User: One tryptophan stands out on this target, a helix-turn-helix protein from Eubacteriales: it is the only one in the chain, and it sits among greasy side chains on a helical surface. I have a 63-residue minibinder posed against that surface.
Target sequence: MREKSIYQRAREQSGLTQEKAAELLNIATETIASYECGRRNIPDDIVVDMAELYDCPILCYKHLRKKGTGKTLPEVDVTSLSHAVVMLLKNVDDVREQSNKMLNIAYDNIIDEEEFEEWHRVLNCINGLQKSCLTIQYCRGGY
Starting binder: MSEESMFKIIEAAFEFANQLKKFFEEVKESAKKGIMDAEEFRQKKNDLFDSFWEIVREIEKSS

Computed backbone of the complex, before any changes:
């Protein structure tokens, strides 16, 4: 038995048939079938529309993770919103610690190659915080 | 804490991250120009974090 795709699972969880979903997405039923079975790549804007229609925000993250470049994204398996919020708030503390290091490096008004690398590390920490926010925001479906 | 309150915290954290990015770009530009006032920027950093945690406390109190 073939495993159902993430798109098929999200649609079925929402209670929609392929025909109804196609109608609401304004595409042909055969197109949805092709997307769900993997015969055709799904445009990113269609996946956004699917996520909204199926009330499945995590679908966008799983879609990105399935694509080649998205495989570097951490896998999201958040089963508790409370735990995700605690981890988010912990990330804020981590950003504070890194920002203190950045200010100490910039204190003497001299920026060299090593200090430039630290700027990238702090920016990556801040980007990580925003990524955590998006991940939690998408963590509403249990599939 | 309610699910609604948790999503309010997430939204606040996203906006806070944007504010922090803008702040550190300001620090970088000031340091490049040699006009950085480290004590002033340290105080602004602390104010940003304190404001964020105040928002979190208010959301938790209302839940």
């Amino acid at each position: 038995m073939r495993e159902k795709s993430i798109y098929q699972r999200a649609r079925e969880q929402s209670g929609l048939t392929q025909e109804k979903a196609a109608e609401l997405l304004n595409i042909a039923t055969e197109t949805i079938a092709s997307y769900e079975c993997g015969r055709r790549n799904i445009p990113d804007d269609i996946v956004v529309d699917m996520a909204e229609l199926y009330d499945c925000p995590i679908l966008c993250y799983k879609h990105l993770r399935k694509k080649g470049t998205g495989k570097t994204l951490p896998e999201v398996d958040v089963t508790s919103l409370s735990h995700a919020v605690v981890m988010l708030l912990k990330n804020v503390d981590d950003v504070r610690e890194q920002s203190n290091k950045m200010l100490n490096i910039a204190y003497d008004n001299i920026i060299d190659e090593e200090e430039f690398e630290e700027w990238h590390r702090v920016l990556n920490c801040i980007n990580g915080l925003q990524k955590s926010c998006l991940t939690i925001q998408y963590c509403r479906g249990g599939y | 804490m309610s699910e609604e309150s948790m999503f309010k915290i997430i939204e606040a954290a996203f906006e806070f991250a944007n504010q922090l990015k803008k702040f550190f770009e300001e620090v970088k530009e000031s340091a490049k120009k040699g006009i950085m006032d480290a004590e002033e920027f340290r105080q602004k950093k602390n104010d940003l974090f304190d404001s964020f945690w105040e928002i979190v406390r208010e959301i938790e109190k209302s839940s």
What am I looking at?

Model: The tryptophan is target Trp119. In the starting pose, binder helix 1 runs along target residues from Leu81 to Trp119, and helix 2 covers Leu89, Val92 and Arg96. The structures and binding effects discussed here are all model predictions, not experimental findings. The starting binder is the first running best.

User: Step 1 is Phe7Tyr + Ile10Met + Phe49Arg. On helix 1, Phe7 touches target Leu81 and Arg140, and Ile10 touches Val85, Cys133 and Ile136. On helix 2, Phe49 lies against Val92, Val95 and Arg96. Classify the predicted effect on affinity: enhancing, neutral or detrimental?

Model: Detrimental, by a large predicted margin, so the starting binder remains the running best. The model doesn't place the new side chains reliably, so their contacts can't be read. One likely factor is that Arg49 brings a positive charge close to target Arg96.

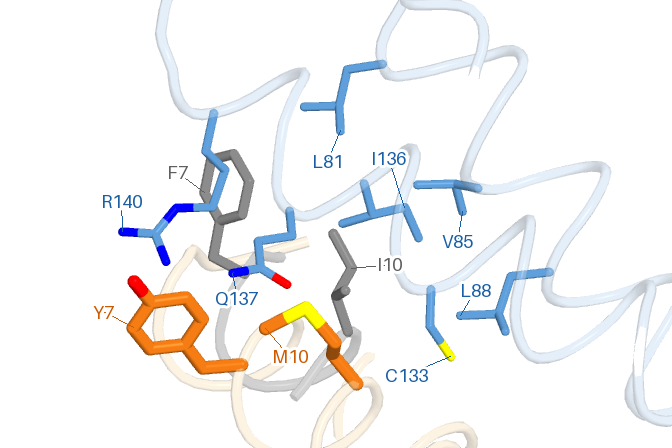
Close-up of Ile10Met and Phe7Tyr, with the old side chains gray, the new ones orange, and target Leu81, Val85, Leu88, Cys133, Ile136, Gln137 and Arg140 blue. The close-ups each come from a single predicted structure, whose polar contacts are dashed; only those that persist from model to model count as bonds in the text.

User: Step 2 is Leu20Gln + Ala38Gln + Phe49Leu. Leu20, on helix 1, touches target Ile126; Ala38, at the start of helix 2, touches Tyr107; Phe49 is as before. Does this variant gain or lose predicted affinity against the running best?

Model: It is predicted to lose affinity, plainly, and is not carried forward. Again the pose is too uncertain to give new contacts. Gln20 probably suits greasy Ile126 less well than leucine does, though the three replacements can't be separated.

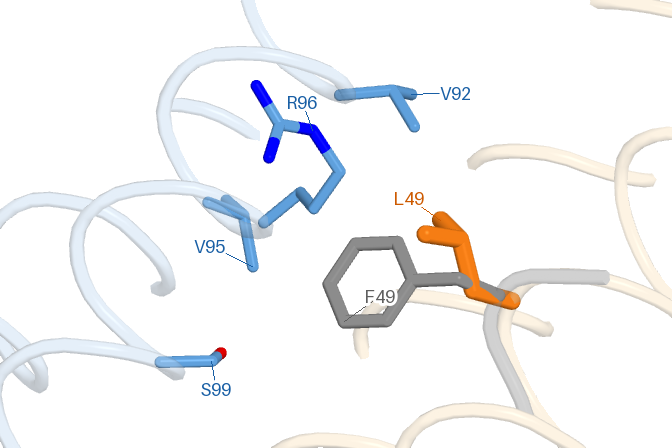
Close-up of Phe49Leu beside target Val92, Val95, Arg96 and Ser99.

User: Step 3 is a single replacement, Met36Phe, in the loop between the helices. Met36 touches target Ala106, and its backbone hydrogen-bonds to Asn109. Does the replacement weaken predicted binding?

Model: No, it is predicted to strengthen it, and Met36Phe joins the running best. Phe36 reaches target Leu103, Ala106 and Tyr107. The backbone hydrogen bond is gone, and binder Val27 loses Trp119. The wider hydrophobic contact presumably outweighs those losses.

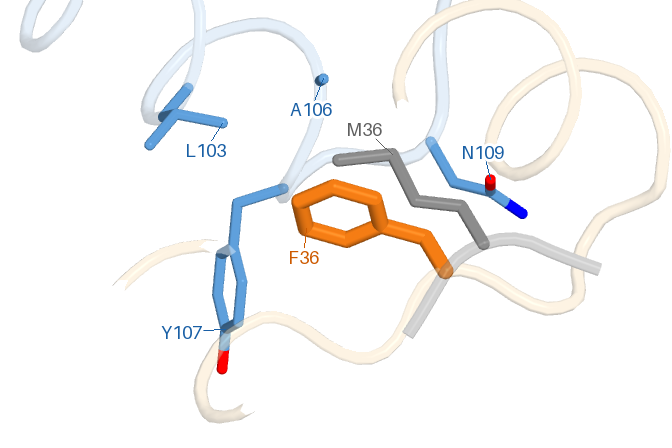
Close-up of Met36Phe beside target Leu103, Ala106, Tyr107 and Asn109.

User: Step 4 is Lys28Ala + Phe49Gln + Val56Leu. Lys28, on helix 1, lies along target Trp119; on helix 2, Phe49 covers Val92, Val95 and Arg96, and Val56 touches Leu89. Is this variant predicted to bind worse than the running best?

Model: Yes, far worse by prediction, and the running best stands. No new contacts can be read with confidence. Swapping aromatic Phe49 for polar glutamine beside two valines is a plausible contributor, but not an isolated one.

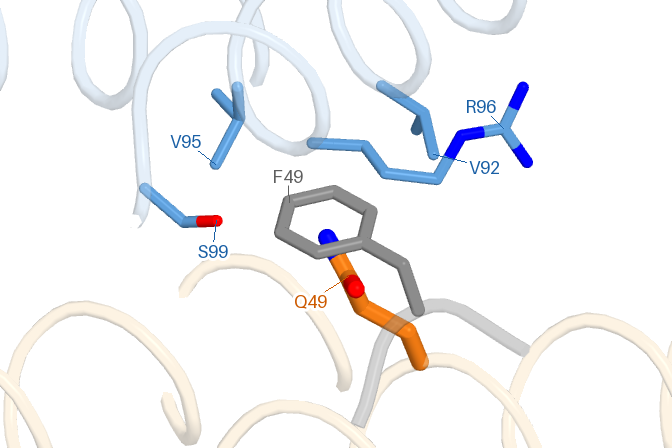
Close-up of Phe49Gln beside target Val92, Val95, Arg96 and Ser99.

User: Step 5 is Phe7Gln + Ile10Gln + Ser30Leu, all on helix 1. Phe7 now touches target Leu81, Ile136 and Arg140; Ile10 touches Val85, Leu88, Cys133, Ile136 and Gln137; Ser30 has no steady contact. Is predicted binding lower or higher afterwards?

Model: Lower, by a plain predicted margin, so nothing is kept. Gln7 turns up against target Arg65, Gln10 keeps only Ile136, and Leu30 finds no steady partner. Two polar side chains probably make poor substitutes for the hydrophobic pair.

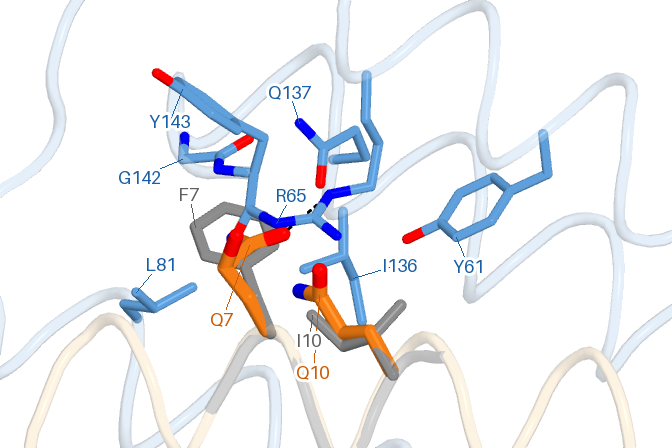
Close-up of Ile10Gln and Phe7Gln, the old binder laid onto the new pose, with target Tyr61, Arg65, Leu81, Ile136, Gln137, Gly142 and Tyr143.

User: Step 6 is Glu3Asp + Glu11Gln + Lys45Leu. On helix 1, Glu3 touches target Leu81 and Glu11 only grazes Gln137. On helix 2, Lys45 touches Ser99 and Leu103, hydrogen-bonds to Asn100, and sits near like-charged Arg96. Is it correct to say this variant is predicted to outperform the running best?

Model: Incorrect; the two are predicted to be on par, and the running best is kept. Asp3 still meets Leu81, Gln11 hydrogen-bonds to Gln137, and Leu45 touches Ser99, Asn100 and Leu103. Losing the lysine's hydrogen bond may be offset by removing its charge from near Arg96.

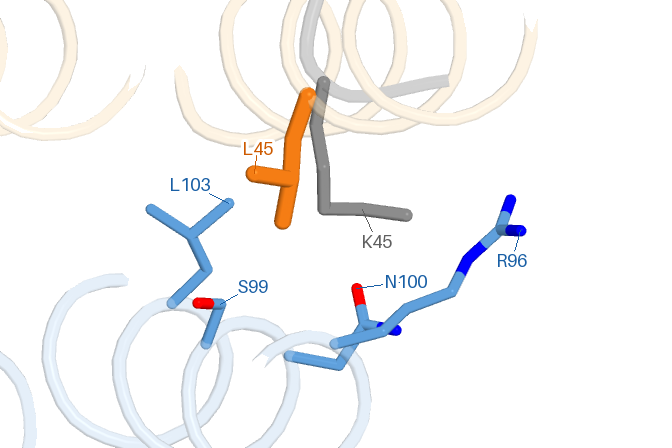
Close-up of Lys45Leu beside target Arg96, Ser99, Asn100 and Leu103.

User: Step 7 is Ile10Ala + Phe14Tyr + Asn46Asp. Ile10 has the five contacts listed in step 5. Phe14, also on helix 1, touches target Gln130, Cys133 and Leu134, and Asn46, on helix 2, hydrogen-bonds to Arg96. Classify the predicted effect on affinity.

Model: Enhancing, by a plain predicted margin; all three replacements enter the running best. Ala10 keeps only Ile136, Tyr14 holds all three of the old contacts, and Asp46 forms a salt bridge with target Arg96. That pairing of opposite charges is a likely help, but the gain belongs to the set.

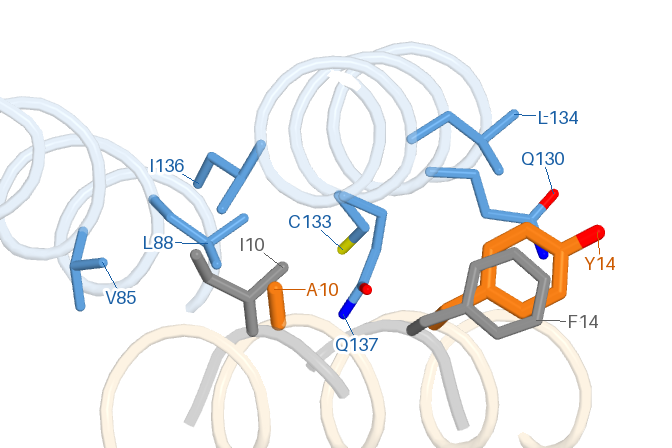
Close-up of Ile10Ala and Phe14Tyr beside target Val85, Leu88, Gln130, Cys133, Leu134, Ile136 and Gln137.

User: Step 8 is Lys28Glu + Ser30Ala + Lys61Arg. Lys28 lies along target Trp119, while Ser30 and Lys61, near the end of helix 2, have no steady contact. Does the variant gain or lose predicted affinity?

Model: It is predicted to lose affinity, plainly, and is dropped. Glu28 makes only slight contact with Phe116 and Trp119, and positions 30 and 61 stay unengaged. Elsewhere, binder Val27 loses Leu103 and Phe36 loses Tyr107. The contacts thin out, but they don't show which replacement is responsible.

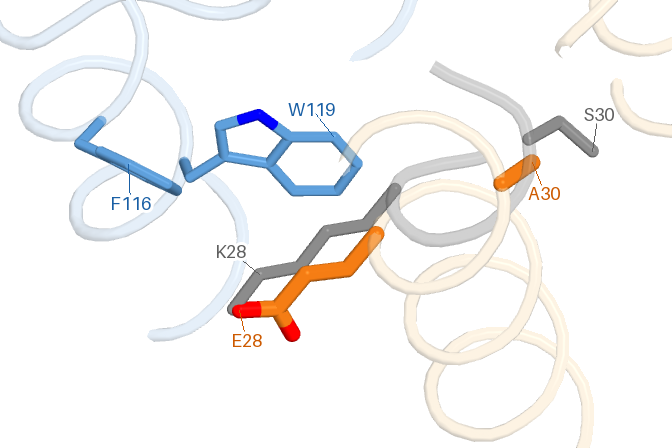
Close-up of Lys28Glu and Ser30Ala beside target Phe116 and Trp119.

User: Step 9 is Glu11Asp + Val27Gly + Lys61Arg. Glu11 only grazes target Gln137, Val27 on helix 1 touches Leu103, and Lys61 has no steady contact. Does this weaken predicted binding?

Model: No, it is predicted to strengthen it, plainly, and all three replacements are carried forward. Asp11 hydrogen-bonds to Gln137 and forms a salt bridge with target Arg140. Gly27 has only a light touch on Trp119, and Arg61 has no steady contact. The new charge pair may well contribute, though no replacement is tested alone.

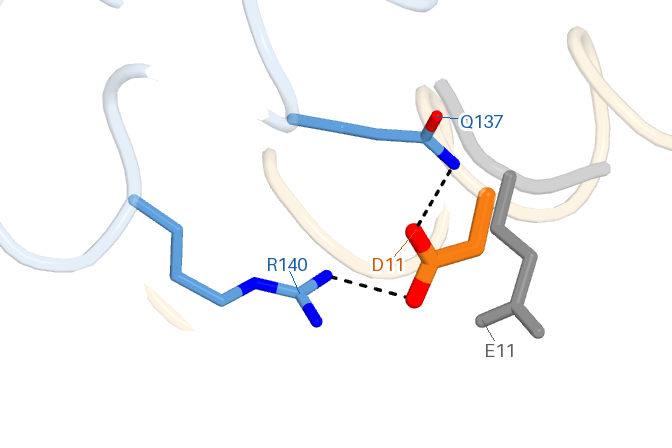
Close-up of Glu11Asp beside target Gln137 and Arg140.

User: Step 10 is Phe16Val + Phe49Trp + Phe52Tyr. Phe16, on helix 1, has slight contact with target Val92; on helix 2, Phe49 covers Val92, Val95 and Arg96, and Phe52 touches Leu89 and Val92. Is this variant predicted to be worse than the running best?

Model: Yes, far worse by prediction, so the running best is unchanged. Trp49 keeps all of Phe49's contacts, but Tyr52 loses Leu89 and Val16 has no steady partner. Binder Ile9 also loses Val85 and Leu89. Tyrosine's polar hydroxyl may fit poorly in this greasy patch.

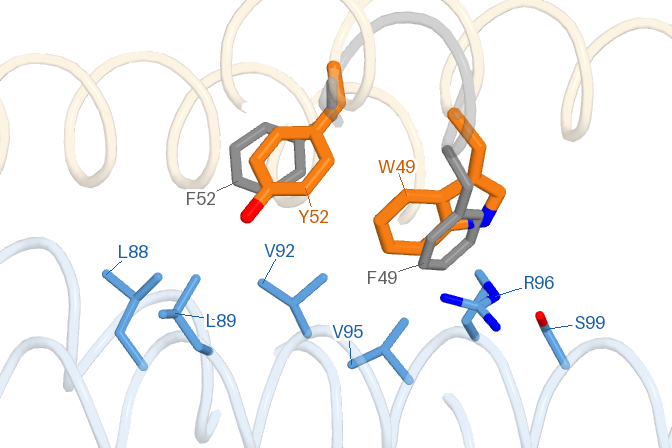
Close-up of Phe49Trp and Phe52Tyr beside target Leu88, Leu89, Val92, Val95, Arg96 and Ser99.

User: Step 11 is Glu3Met + Lys28Glu + Ala38Val. Glu3 touches target Leu81; Lys28 now touches Phe116, Trp119 and Leu123; Ala38's backbone hydrogen-bonds to Asn109. Is predicted binding lower or higher?

Model: Neither; it is predicted to be essentially the same, and the running best is kept. Met3 still meets Leu81. Glu28 gives up Leu123 but hydrogen-bonds to His120, a plausible trade. Val38 keeps the backbone bond and adds contact with Leu103, Ala106 and Asn109.

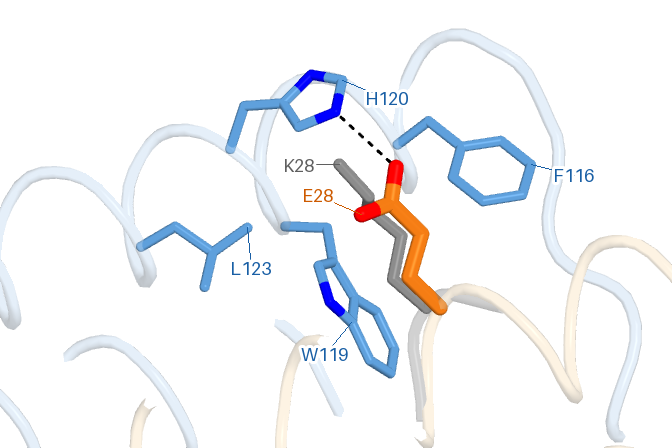
Close-up of Lys28Glu beside target Phe116, Trp119, His120 and Leu123.

User: Step 12 is Ala38Val + Lys45Asn + Glu60Ile. Ala38 has its backbone bond to target Asn109, Lys45 has the contacts given in step 6, and Glu60, late in helix 2, has none that are steady. Is it correct that this variant is predicted to outperform the running best?

Model: Incorrect; predicted performance is on par, and nothing is carried forward. Val38 grazes Leu103 and Ala106 without the backbone bond, Asn45 hydrogen-bonds to Ser99, and Ile60 stays free. Asparagine is shorter than lysine but also uncharged, which may balance out near Arg96.

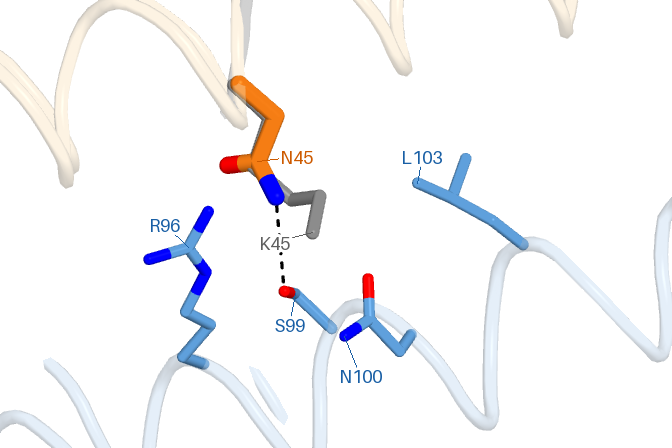
Close-up of Lys45Asn beside target Arg96, Ser99, Asn100 and Leu103.

User: Step 13 is Glu25Val + Lys28Trp + Ala38Glu. Glu25, on helix 1, touches target Leu123; Lys28 touches Phe116, Trp119 and Leu123; Ala38 keeps its backbone bond to Asn109. Classify the predicted effect on affinity.

Model: Neutral, by prediction, and the running best stays. Trp28 meets Ile111, Phe116 and Trp119, while Val25 and Glu38 make only faint contact, with Leu123 and with Leu103 and Tyr107. Binder Lys32 loses Phe116. The aromatic contact gained at 28 may simply be cancelled by losses around it.

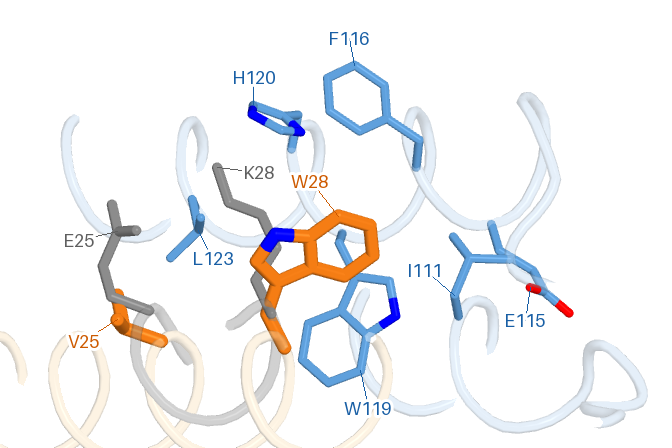
Close-up of Lys28Trp and Glu25Val beside target Ile111, Glu115, Phe116, Trp119, His120 and Leu123.

User: Step 14 is Phe7Asp + Lys32Leu + Arg42His. Phe7 touches target Leu81, Ile136 and Arg140; Lys32, on helix 1, touches Phe116; Arg42, on helix 2, touches Leu103 and hydrogen-bonds to Asn104. Does the variant gain or lose predicted affinity?

Model: It is predicted to lose a great deal, and is set aside. Asp7 forms a salt bridge with Arg140 but abandons Leu81 and Ile136. Leu32 still meets Phe116, and His42's side chain hydrogen-bonds to the backbone of Leu103 while touching Leu103 and Tyr107. The salt bridge probably doesn't repay the lost hydrophobic contact at 7.

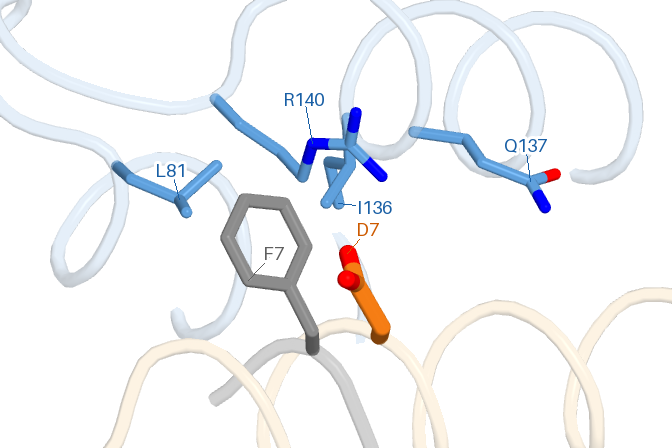
Close-up of Phe7Asp beside target Leu81, Ile136, Gln137 and Arg140.

User: Step 15 is Leu20Glu + Ala31Ile + Phe52Tyr. On helix 1, Leu20 touches target Ile126 and Ala31 touches Ile111 and Phe116; on helix 2, Phe52 touches Leu89 and Val92. Does this weaken predicted binding?

Model: Yes, severely by prediction, and the running best holds. The pose is too unsure to give new contacts. A charged Glu20 facing Ile126 is a likely liability, but the other two replacements could matter as well.

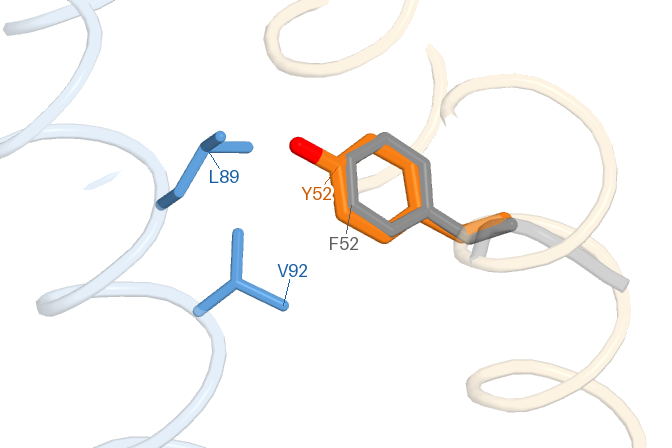
Close-up of Phe52Tyr, the variant laid onto the earlier design's pose, with target Leu89 and Val92.

User: Step 16 is Phe36Leu alone. Phe36 currently touches target Leu103 and Trp119. Is this variant predicted to be worse than the running best?

Model: No, it is predicted to be equivalent, and Phe36 is retained. Leu36 still meets Trp119 but drops Leu103, while binder Phe7 picks up Cys139. A smaller hydrophobic side chain seems to be enough here.

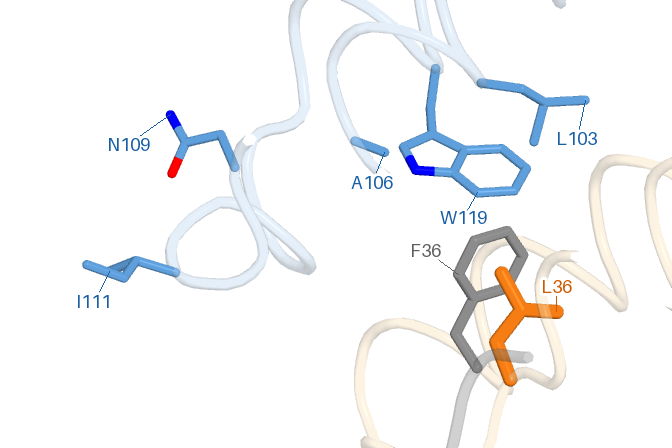
Close-up of Phe36Leu beside target Leu103, Ala106, Asn109, Ile111 and Trp119.

User: Step 17 is Asp11Ile + Tyr14Phe + Trp53Leu. Asp11 has its hydrogen bond to target Gln137 and salt bridge with Arg140; Tyr14 touches Gln130, Cys133 and Leu134; Trp53, on helix 2, touches Leu89 and Val92. Is predicted binding lower or higher?

Model: Lower, by a plain predicted margin; no replacement is kept. Ile11 only brushes Gln137 and Arg140, Phe14 swaps Gln130 for Ile58, and Leu53 is left with faint contact to Arg96. Losing both the charge pair at 11 and the broad indole at 53 could explain it, in unknown shares.

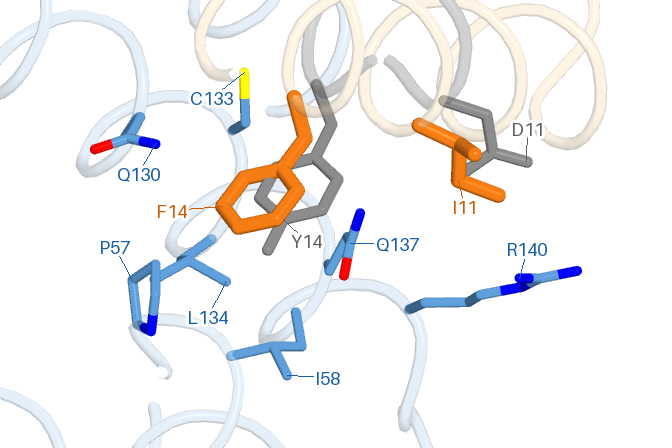
Close-up of Tyr14Phe and Asp11Ile beside target Pro57, Ile58, Gln130, Cys133, Leu134, Gln137 and Arg140.

User: Step 18 is Gly27Val + Arg42Lys + Trp53Phe. Gly27 has slight contact with target Trp119, Arg42 touches Leu103 and hydrogen-bonds to Asn104, and Trp53 covers Leu89 and Val92. Is it correct that this variant is predicted to outperform the running best?

Model: Incorrect; it is predicted to underperform, plainly, and the running best remains. Val27 gains Leu103, and Lys42 keeps the Asn104 bond but trades Leu103 for Tyr107. Phe53 holds Val92 and loses Leu89, perhaps because its ring is smaller than tryptophan's.

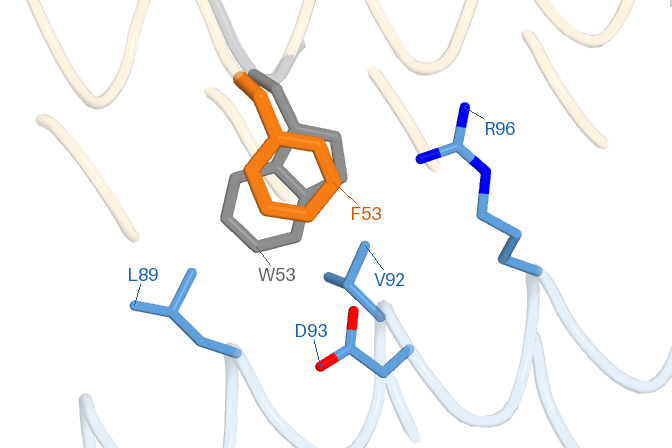
Close-up of Trp53Phe beside target Leu89, Val92, Asp93 and Arg96.

User: Step 19 is Phe24Val alone, on helix 1. Phe24 touches target Ser99, Met102, Trp119, Val122, Leu123 and Ile126. Classify the predicted effect on affinity.

Model: Neutral, by prediction, so Phe24 stays. Val24 loses Ser99 and Met102 but keeps the other four. Binder Phe41 picks up Met102 and Phe16 picks up Leu129, which may compensate.

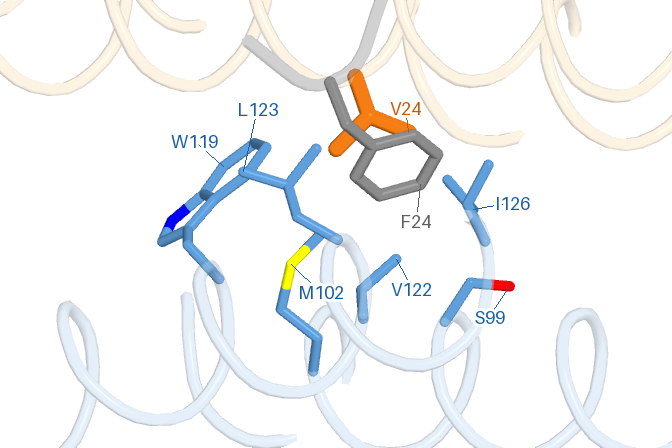
Close-up of Phe24Val beside target Ser99, Met102, Trp119, Val122, Leu123 and Ile126.

User: Which design is the overall best, then?

Model: The running best from step 9, predicted to bind far better than the starting binder. It carries Met36Phe, Ile10Ala, Phe14Tyr, Asn46Asp, Glu11Asp, Val27Gly and Lys61Arg.
Final binder: MSEESMFKIADAAYEFANQLKKFFEEGKESAKKGIFDAEEFRQKKDDLFDSFWEIVREIERSS

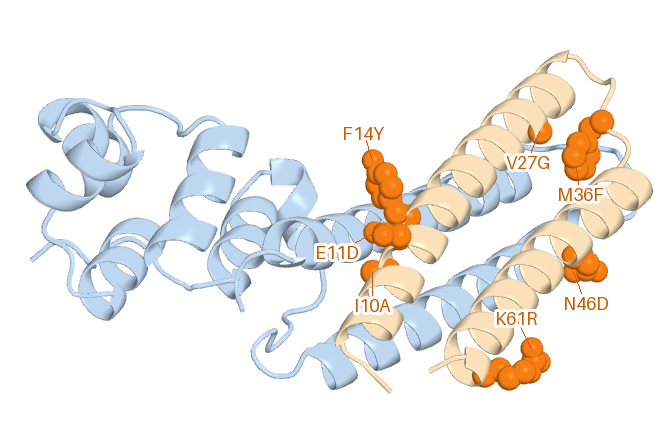
The whole final complex, with the target pale blue, the binder pale orange, and the side chains that differ from the start shown as orange spheres.

User: What does this target want from a binder?

Model: The predictions favor a hydrophobic core with acids placed opposite the target's arginines.

On helix 2, keep Phe49, Phe52 and Trp53 over target Leu89, Val92 and Val95. Every variant that changes one of them is predicted to be worse, including the conservative Phe49Trp, Phe52Tyr and Trp53Phe, though always alongside other replacements. On helix 1, keep Phe7 against Leu81 and Ile136, and Leu20 against Ile126; polar replacements at both appear only in losing sets. Position 10 can shrink to alanine, at least in the company of Tyr14 and Asp46.

For charge, the predictions favor Asp46 facing target Arg96 and Asp11 facing Arg140. Both arrived in improving sets, so their own shares are unknown. A salt bridge doesn't excuse lost packing, as Phe7Asp suggests, and an arginine at 49 is best avoided so close to Arg96.

The loop gives the clearest lesson, because Met36Phe was changed alone: a hydrophobic side chain near Leu103 and Trp119 helps, and leucine does about as well as phenylalanine. Phe24 likewise tolerates valine. Positions 3, 38 and 45 look forgiving in several combinations, while 28 gives mixed results, so they are better places to vary than the aromatic patch on helix 2.